# Antibody recognition of a YdhG-like protein

The target was a YdhG-like domain-containing protein from Ornithinimicrobiaceae, possibly a single domain of the full protein. Its site comprised several strands, their connecting loops, and residues near both ends of the chain.

Target sequence: MAQGEAVTAYLDSLPPTARERVELIRARVHATAPGLGEKISYGILTFTLDGRTVCYTAGYARHVAVYPLPDVSGDPDLAERMAPYVSGRGTLKFPHGAALPLDLVGDVAAAHLARLRGAGTA

Starting antibody Fv: VH: QVQLVQSGAEVKKPGASVKVSCKASGYTFTLIPIHWVRQAPGQGLEWMGYIFPLIERIKYNEKFKGKATMTSDTSASTAYMELSSLRSDDTAVYYCARPAYGGKGLAYWGQGTTVTVSS VL: DIVMTQSPSTLSASVGDRVTITCKASQSIEKELAWYQQKPGKAPKLLISDATKLQSGVPSRFSGSGSGTEFTLTISSLQPDDFATYFCQQYYTDYHTFGQGTKLEIK

The predicted pose of the binder on its target:
């Protein structure tokens, strides 16, 4: 399919280590909730729920990234866990030389999903 | 409230350059891409590209590569578009615009900057 | 790249008419299409996103339909304020292409 082809082409464009780590992020985000979609938006892998952007991930020569930071104003534990990876004004940056914290990635995705669902959260 | 305010009209001679600014307010500038759209007199809308500071990505319509240079100043919440080696067919209104958060339809537009290139 | 072709180029209609403007994509863009209204001397205004989603503050007489390669913008009962040029735009690819526009003239 054309959207699956675009995602495959994006992955094929990545250096091998970046591809492997983006695939791990991809799998972990989909494990967070059923019914998530994928597309390429702004040249990077984009996760969607009913056409709305959940978050982005991208692979680079020396790191992989997740964008944007979720709202953690009510979750100081998540904020603390993210802090070592915060880069710039909205990026979680994961260097290839360090372990990829997939549980953190999943919790970041869940926070974005909670924002999109809005109703029913306290 | 979201606002995009562009720099004023410019009159230039052929061969000159112009730098159009787009000052953003009412949101976190880096989170949303800024698109540039041109409209020559009596013509339709032509997408020139976008700058997306969050992911450090700039995309140009191939027609404008070498003509247009997009930059931003995150501390000033301002996007810029510079047009070089101006010709008379660069005469147009240049708009900046951004989508709604999480969407791609261009929900907010600057007022436009008229660039006139004449001898 | 994806070519967006609008028809008709110019449309004349009377107040109260039902008006339909068509946009065709050169390949499937699913529902990744917006419609804009532009009045002379003004910036474009987003009317509809994702083919069918009416933007806040846009009168309900405007509606969008379609998916894949064919899309329509419908004004169910034309009002004098609807004199404008209408553009479609695809954003399915990273190259966000506009259609050439449809000028709606009201009599």
């Amino acid at each position: 399919m054309a959207q699956g082809e675009a995602v495959t082409a994006y992955l094929d464009s990545l250096p091998p280590t970046a591809r492997e780590r983006v695939e791990l992020i991809r799998a972990r985000v989909h494990a967070t909730a059923p019914g998530l979609g994928e597309k390429i938006s702004y040249g990077i892998l984009t996760f969607t729920l009913d056409g709305r952007t959940v978050c982005y991930t991208a692979g680079y020569a020396r790191h992989v990234a997740v964008y944007p930071l979720p709202d953690v104003s009510g979750d100081p534990d998540l904020a603390e866990r993210m802090a070592p990876y915060v880069s710039g004004r909205g990026t979680l940056k994961f260097p290839h030389g360090a372990a990829l914290p997939l549980d953190l990635v999943g919790d970041v995705a869940a926070a974005h999903l909670a924002r999109l669902r809005g109703a029913g959260t306290a | 409230q979201v606002q995009l305010v562009q720099s004023g009209a410019e009159v230039k001679k052929p061969g000159a350059s112009v730098k159009v600014s787009c000052k953003a307010s009412g949101y976190t500038f880096t989170l949303i891409p800024i698109h540039w759209v041109r409209q020559a007199p009596g013509q339709g809308l032509e997408w020139m590209g976008y700058i997306f500071p969050l992911i450090e990505r700039i995309k140009y319509n191939e027609k404008f590569k070498g003509k247009a240079t997009m930059t931003s100043d995150t501390s000033a919440s301002t996007a810029y578009m510079e047009l070089s080696s101006l010709r008379s067919d660069d005469t147009a209104v240049y708009y900046c615009a951004r989508p709604a958060y999480g969407g791609k339809g261009l929900a907010y537009w600057g007022q436009g900057t008229t660039v006139t290139v004449s001898s | 790249d994806i070519v967006m072709t609008q028809s008709p180029s110019t449309l004349s209609a009377s107040v109260g008419d039902r008006v339909t403007i068509t946009c065709k994509a050169s390949q499937s863009i699913e529902k990744e299409l917006a419609w804009y209204q532009q009045k002379p001397g003004k910036a474009p205004k987003l009317l509809i996103s994702d083919a069918t989603k009416l933007q806040s503050g846009v009168p309900s007489r405007f509606s969008g339909s379609g998916s894949g390669t064919e899309f329509t913008l419908t004004i169910s009962s034309l009002q004098p304020d609807d004199f404008a040029t209408y553009f479609c735009q695809q954003y399915y690819t990273d190259y966000h292409t506009f259609g050439q526009g449809t000028k709606l003239e009201i009599k």

Every structure, gain, loss and unchanged result described here was computed, not measured. Antibody residues carry the prefix H: (heavy chain) or L: (light chain), target residues carry none, and numbering is sequential along each chain. Each step modified the current lead, meaning the best design so far.

## CDR-H2 around Tyr42 and Tyr67

Step 1 introduced H:R57Y/L:E30L. H:Arg57 had rested against Tyr42 and hydrogen-bonded to its backbone, while L:Glu30 had grazed Gln3. The predicted effect was negative. H:Tyr57 lay against Tyr42 and Gly43 without the backbone bond, and L:Leu30 made no lasting contact. Losing arginine's bond may have outweighed new light-chain contacts, although the mutations were not tested separately.

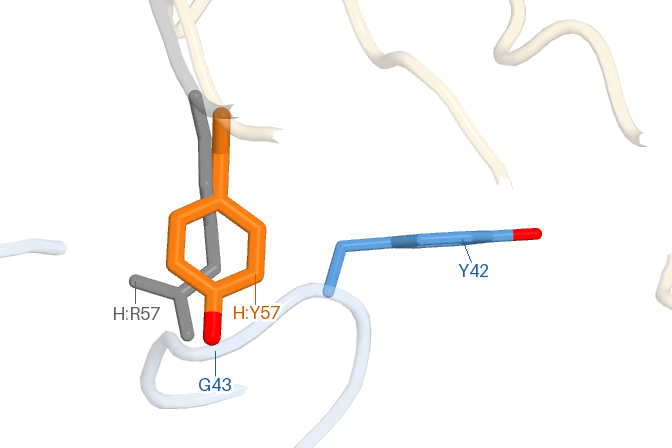
H:R57Y beside Tyr42 and Gly43, with the old side chain gray, the new one orange and target residues blue. Here and below, any dashes link polar atoms that lie close in one sampled model; the text goes by what most predictions agree on, which may be fewer bonds.

In step 2, H:Y50M/H:L54I replaced a tyrosine touching Tyr42 and a leucine lying across Tyr67, Pro68 and Gly90. The design ranked far worse. Both replacements kept those partners, but hydrogen bonds from H:His35 to Tyr42 and from the H:Gly102 backbone to Thr53 disappeared as others formed. Side-chain shape, beyond hydrophobicity alone, probably mattered at one or both positions.

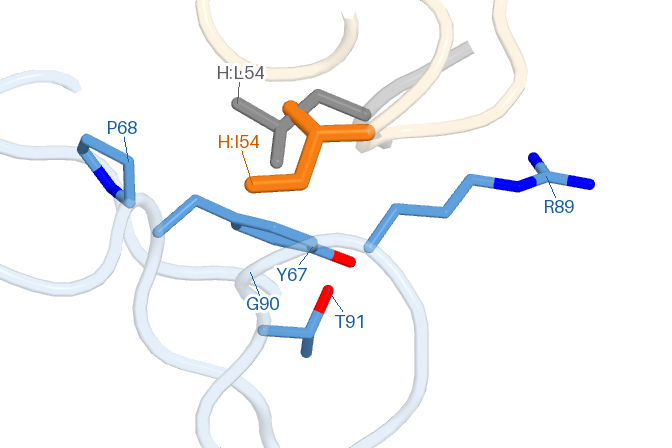
H:L54I with target residues Tyr67, Pro68 and Gly90.

## CDR-H3 and the neighboring loops

Step 3, H:G103Y/L:T93D, changed two residues that had no stable contact with the target. It brought a predicted gain and became the current lead. H:Tyr103 leaned on Arg52 and hydrogen-bonded both to it and to the Ala122 backbone, whereas L:Asp93 remained unengaged. An aromatic ring with a hydroxyl suits arginine's flat, charged end, making the tyrosine the likelier contributor, though not a proven one.

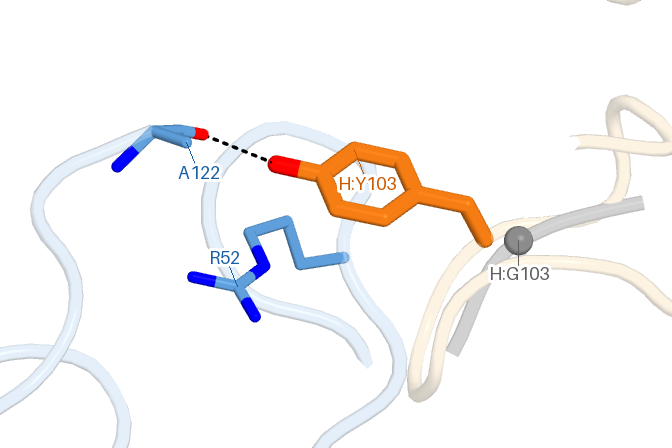
H:G103Y with target residues Arg52 and Ala122.

Step 4 combined H:F52K/H:Y101Q. H:Phe52 had contacted Tyr42 and Tyr56, and H:Tyr101 had contacted Pro68 and Arg115. A large predicted loss followed. The antibody could not be placed reliably, so its new contacts were unknown. Exchanging rigid rings for flexible polar chains plausibly removed important packing, but either mutation could have been responsible.

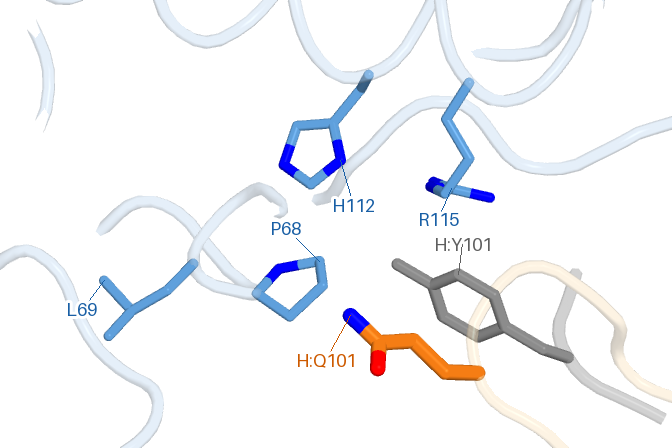
H:Y101Q with target residues Pro68, His112 and Arg115.

For step 5, H:L31V/L:D94W altered a leucine that brushed Pro68 and an aspartate set against Tyr42. By the model, this variant was much less likely to bind. Again no dependable arrangement emerged, leaving no contacts to explain the result. One possibility was that the bulky tryptophan crowded the residues around Tyr42.

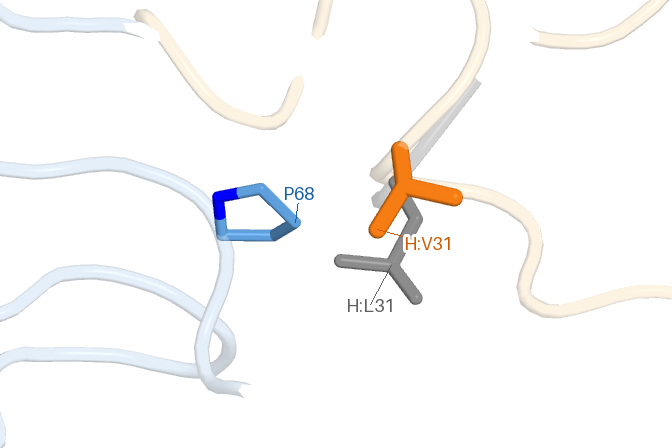
H:L31V with target residue Pro68.

Step 6 made the single mutation H:K104V. The lysine had touched and hydrogen-bonded to Ser41, but its positive charge sat close to that of Lys39. The variant ranked better and was carried forward. H:Val104 only skimmed Lys39, Ser41 and Tyr42, while H:His35 regained its bond to Tyr42 and L:Glu30 settled against Gln3. Relief of charge repulsion was apparently worth more than the bond to Ser41.

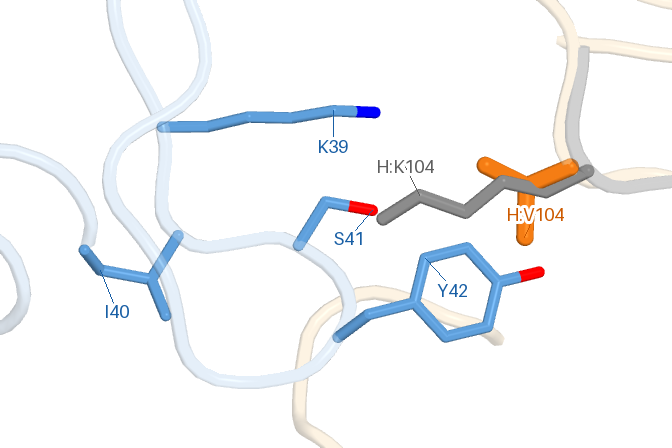
H:K104V with target residues Lys39, Ser41 and Tyr42.

## The Tyr67 patch, the Tyr42 backbone and Arg52

Step 7 applied H:L54R to the leucine covering Tyr67, Pro68 and Gly90. The predicted effect was strongly negative. Arginine kept these neighbors and added a bond from its backbone to Thr91, while H:Tyr101 lost a hydrogen bond to Arg115. This largely nonpolar patch probably offered little compensation for stripping water from a charged group. Together with the isoleucine of step 2, the result suggested a preference for leucine's shape as well as its neutrality.

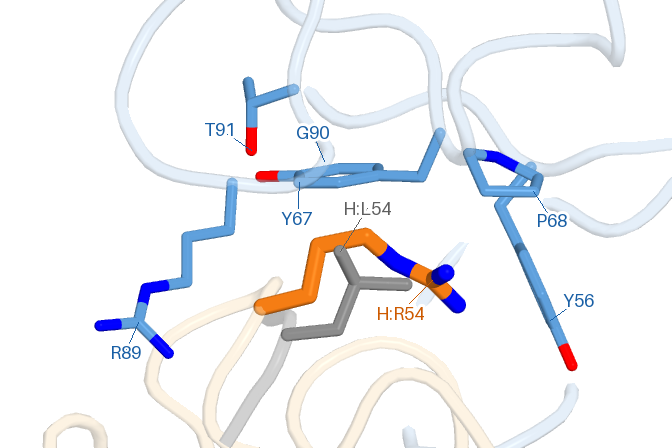
H:L54R with target residues Tyr67, Pro68, Gly90 and Thr91.

In step 8, H:R57Q/H:Y103R exchanged the arginine bonded to the Tyr42 backbone and the tyrosine that engaged Arg52 and Thr121. It ranked far below the current lead. H:Gln57 scarcely reached Tyr42, and H:Arg103 brought a positive charge up against Arg52. The lost backbone bond and the new repulsion were both plausible causes.

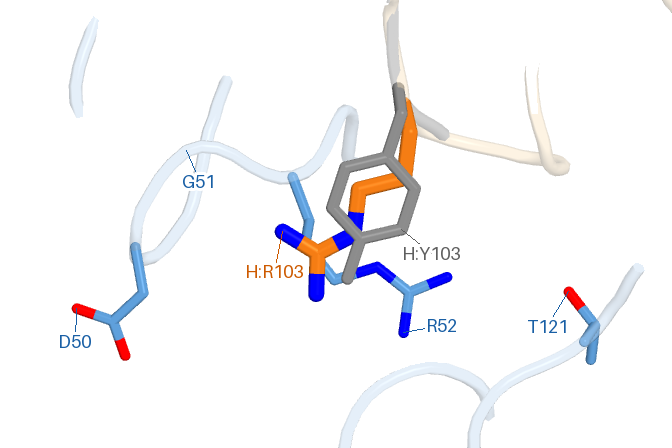
H:Y103R with target residues Asp50, Gly51, Arg52 and Thr121.

## The rim near the target's termini

Step 9, H:R98G/H:Y108S, shortened two residues in glancing contact with Ala122. The predicted effect was roughly neutral, and the current lead stayed. Neither replacement held on to the target, while H:Leu31 made closer contact with Pro68. The touches at Ala122 seemed to have contributed little.

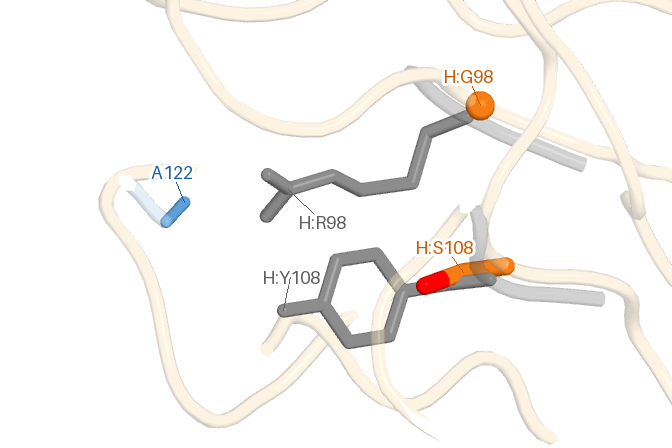
H:R98G/H:Y108S with target residue Ala122.

Step 10 tested L:E30D, where glutamate had lain against Gln3. The ranking was essentially unchanged, and the mutation was not kept. The shorter aspartate only just reached Gln3, and the bond from H:Tyr101 to Arg115 was lost. Neither interaction appeared decisive, which also made that bond an unlikely explanation for step 7.

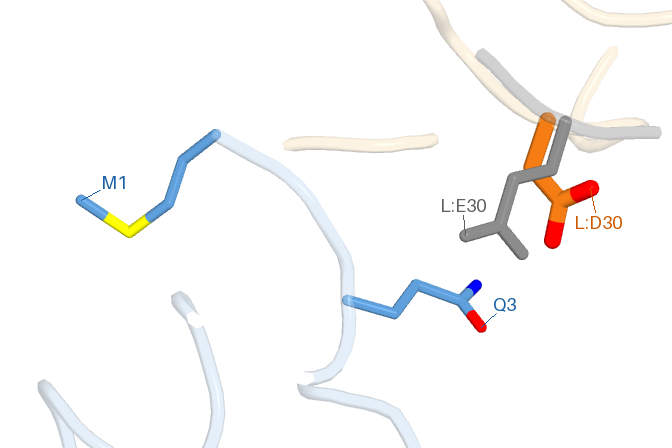
L:E30D with target residues Met1 and Gln3.

## The Tyr42 pocket and its flanks

Step 11 paired H:F52V/H:R57Y. The phenylalanine had spanned Tyr42 and Tyr56, and the arginine had held the Tyr42 backbone. The result was a large predicted loss. H:Val52 reached only Tyr42, H:Tyr57 again lacked the backbone bond, and H:His35 let go of Tyr42. The loss exceeded that of step 1, which shared H:R57Y, hinting that the phenylalanine ring supported the pocket, although the designs also differed elsewhere.

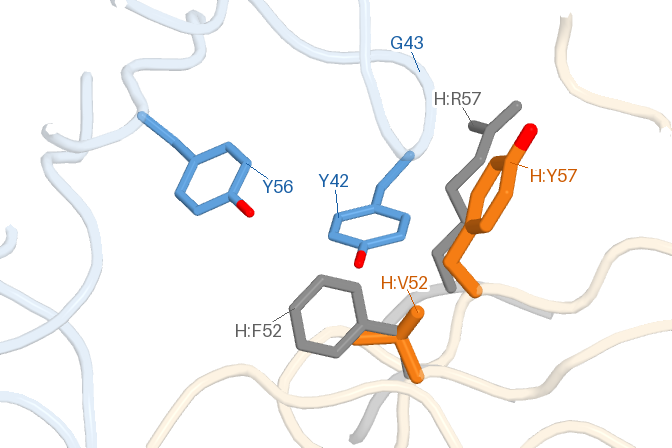
H:F52V/H:R57Y with target residues Tyr42, Gly43 and Tyr56.

In step 12, H:Y103G/H:V104I changed the tyrosine on Arg52 and Thr121 and the valine lightly touching Lys39, Ser41 and Tyr42. The model judged this design less likely to bind. H:Gly103 made no persistent contact, whereas H:Ile104 behaved much like valine. That pointed to the missing tyrosine, consistent with step 3, without excluding a cost from isoleucine.

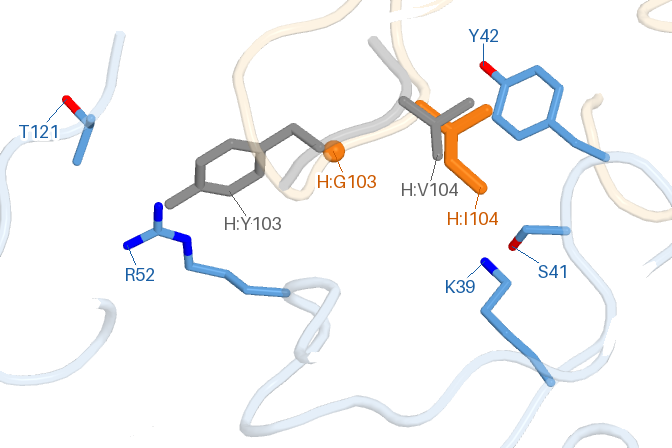
H:Y103G/H:V104I with target residues Lys39, Ser41, Tyr42, Arg52 and Thr121.

Step 13 introduced H:G105Y/L:H96W. The glycine had no regular target partner, and the histidine had bordered Tyr42. The predicted effect was positive, so both mutations entered the current lead. L:Trp96 lay against Tyr42, and nearby L:Asp94 gained contact with Ser41 and a bond to the Tyr42 backbone. H:Tyr103 lost its bond to Arg52 but stayed against it and reached Gly51. The larger tryptophan ring may have enclosed Tyr42 more snugly, although H:Tyr105, still unengaged, could have helped by shaping its loop.

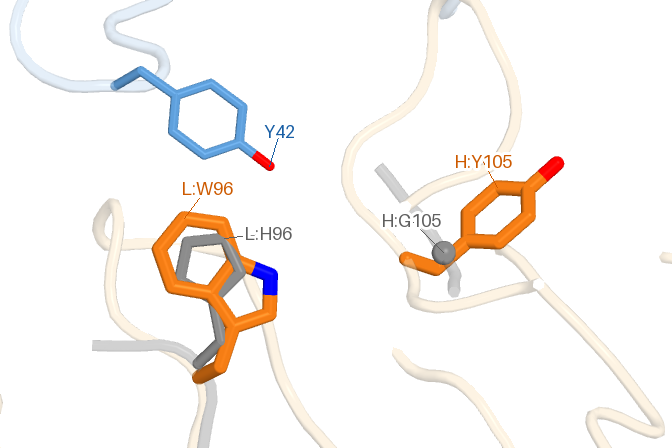
H:G105Y/L:H96W with target residue Tyr42.

Step 14, H:I55G, concerned an isoleucine that touched Tyr42, Ile44 and Tyr67. The variant ranked far worse. Glycine kept none of these contacts, and H:Arg57 shifted its packing from Tyr42 to Ile44. New bonds from H:Tyr50 to the target backbone apparently could not replace a hydrophobic bridge between the Tyr42 loop and Tyr67.

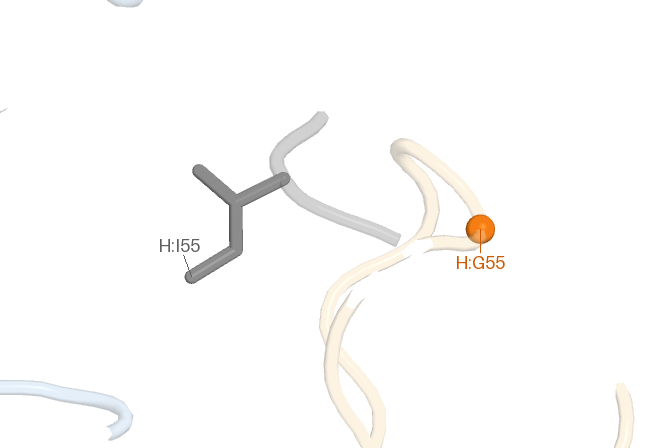
H:I55G, with the previous antibody overlaid on the new pose.

## The whole interface

The best design was that of step 13, carrying H:G103Y/H:K104V/H:G105Y/L:T93D/L:H96W. It ranked far better than the start, and its interface was predicted with confidence.

Final sequence: VH: QVQLVQSGAEVKKPGASVKVSCKASGYTFTLIPIHWVRQAPGQGLEWMGYIFPLIERIKYNEKFKGKATMTSDTSASTAYMELSSLRSDDTAVYYCARPAYGYVYLAYWGQGTTVTVSS VL: DIVMTQSPSTLSASVGDRVTITCKASQSIEKELAWYQQKPGKAPKLLISDATKLQSGVPSRFSGSGSGTEFTLTISSLQPDDFATYFCQQYYDDYWTFGQGTKLEIK

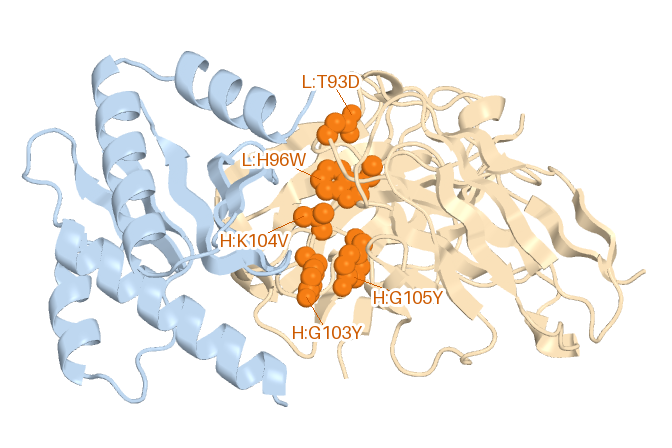
The final complex, with the target pale blue, the antibody pale orange and side chains that differ from the start as orange spheres.

The predictions favored a ring-rich pocket around Tyr42, built from H:Pro33, H:His35, H:Tyr50, H:Phe52 and L:Trp96, with polar H:Arg57 and L:Asp94 bonding to the Tyr42 backbone. Beside it, they favored aliphatic H:Leu54 and H:Ile55 over the Tyr67 patch. Near Lys39 they preferred a small, uncharged residue at H:104, while acidic L:Glu32, never varied, supplied a salt bridge. Tyrosines at H:101 and H:103 appeared to suit Arg115 and Arg52, and the rim positions L:30, H:98 and H:108 tolerated some change.

The clearest things to avoid, each isolated by a single mutation, were positive charge at H:54 or H:104 and removal of the H:55 side chain. With less certainty, the predictions for paired mutations also disfavored losing the pocket's aromatic rings, replacing H:Arg57, adding bulk at L:94, and facing Arg52 with another arginine.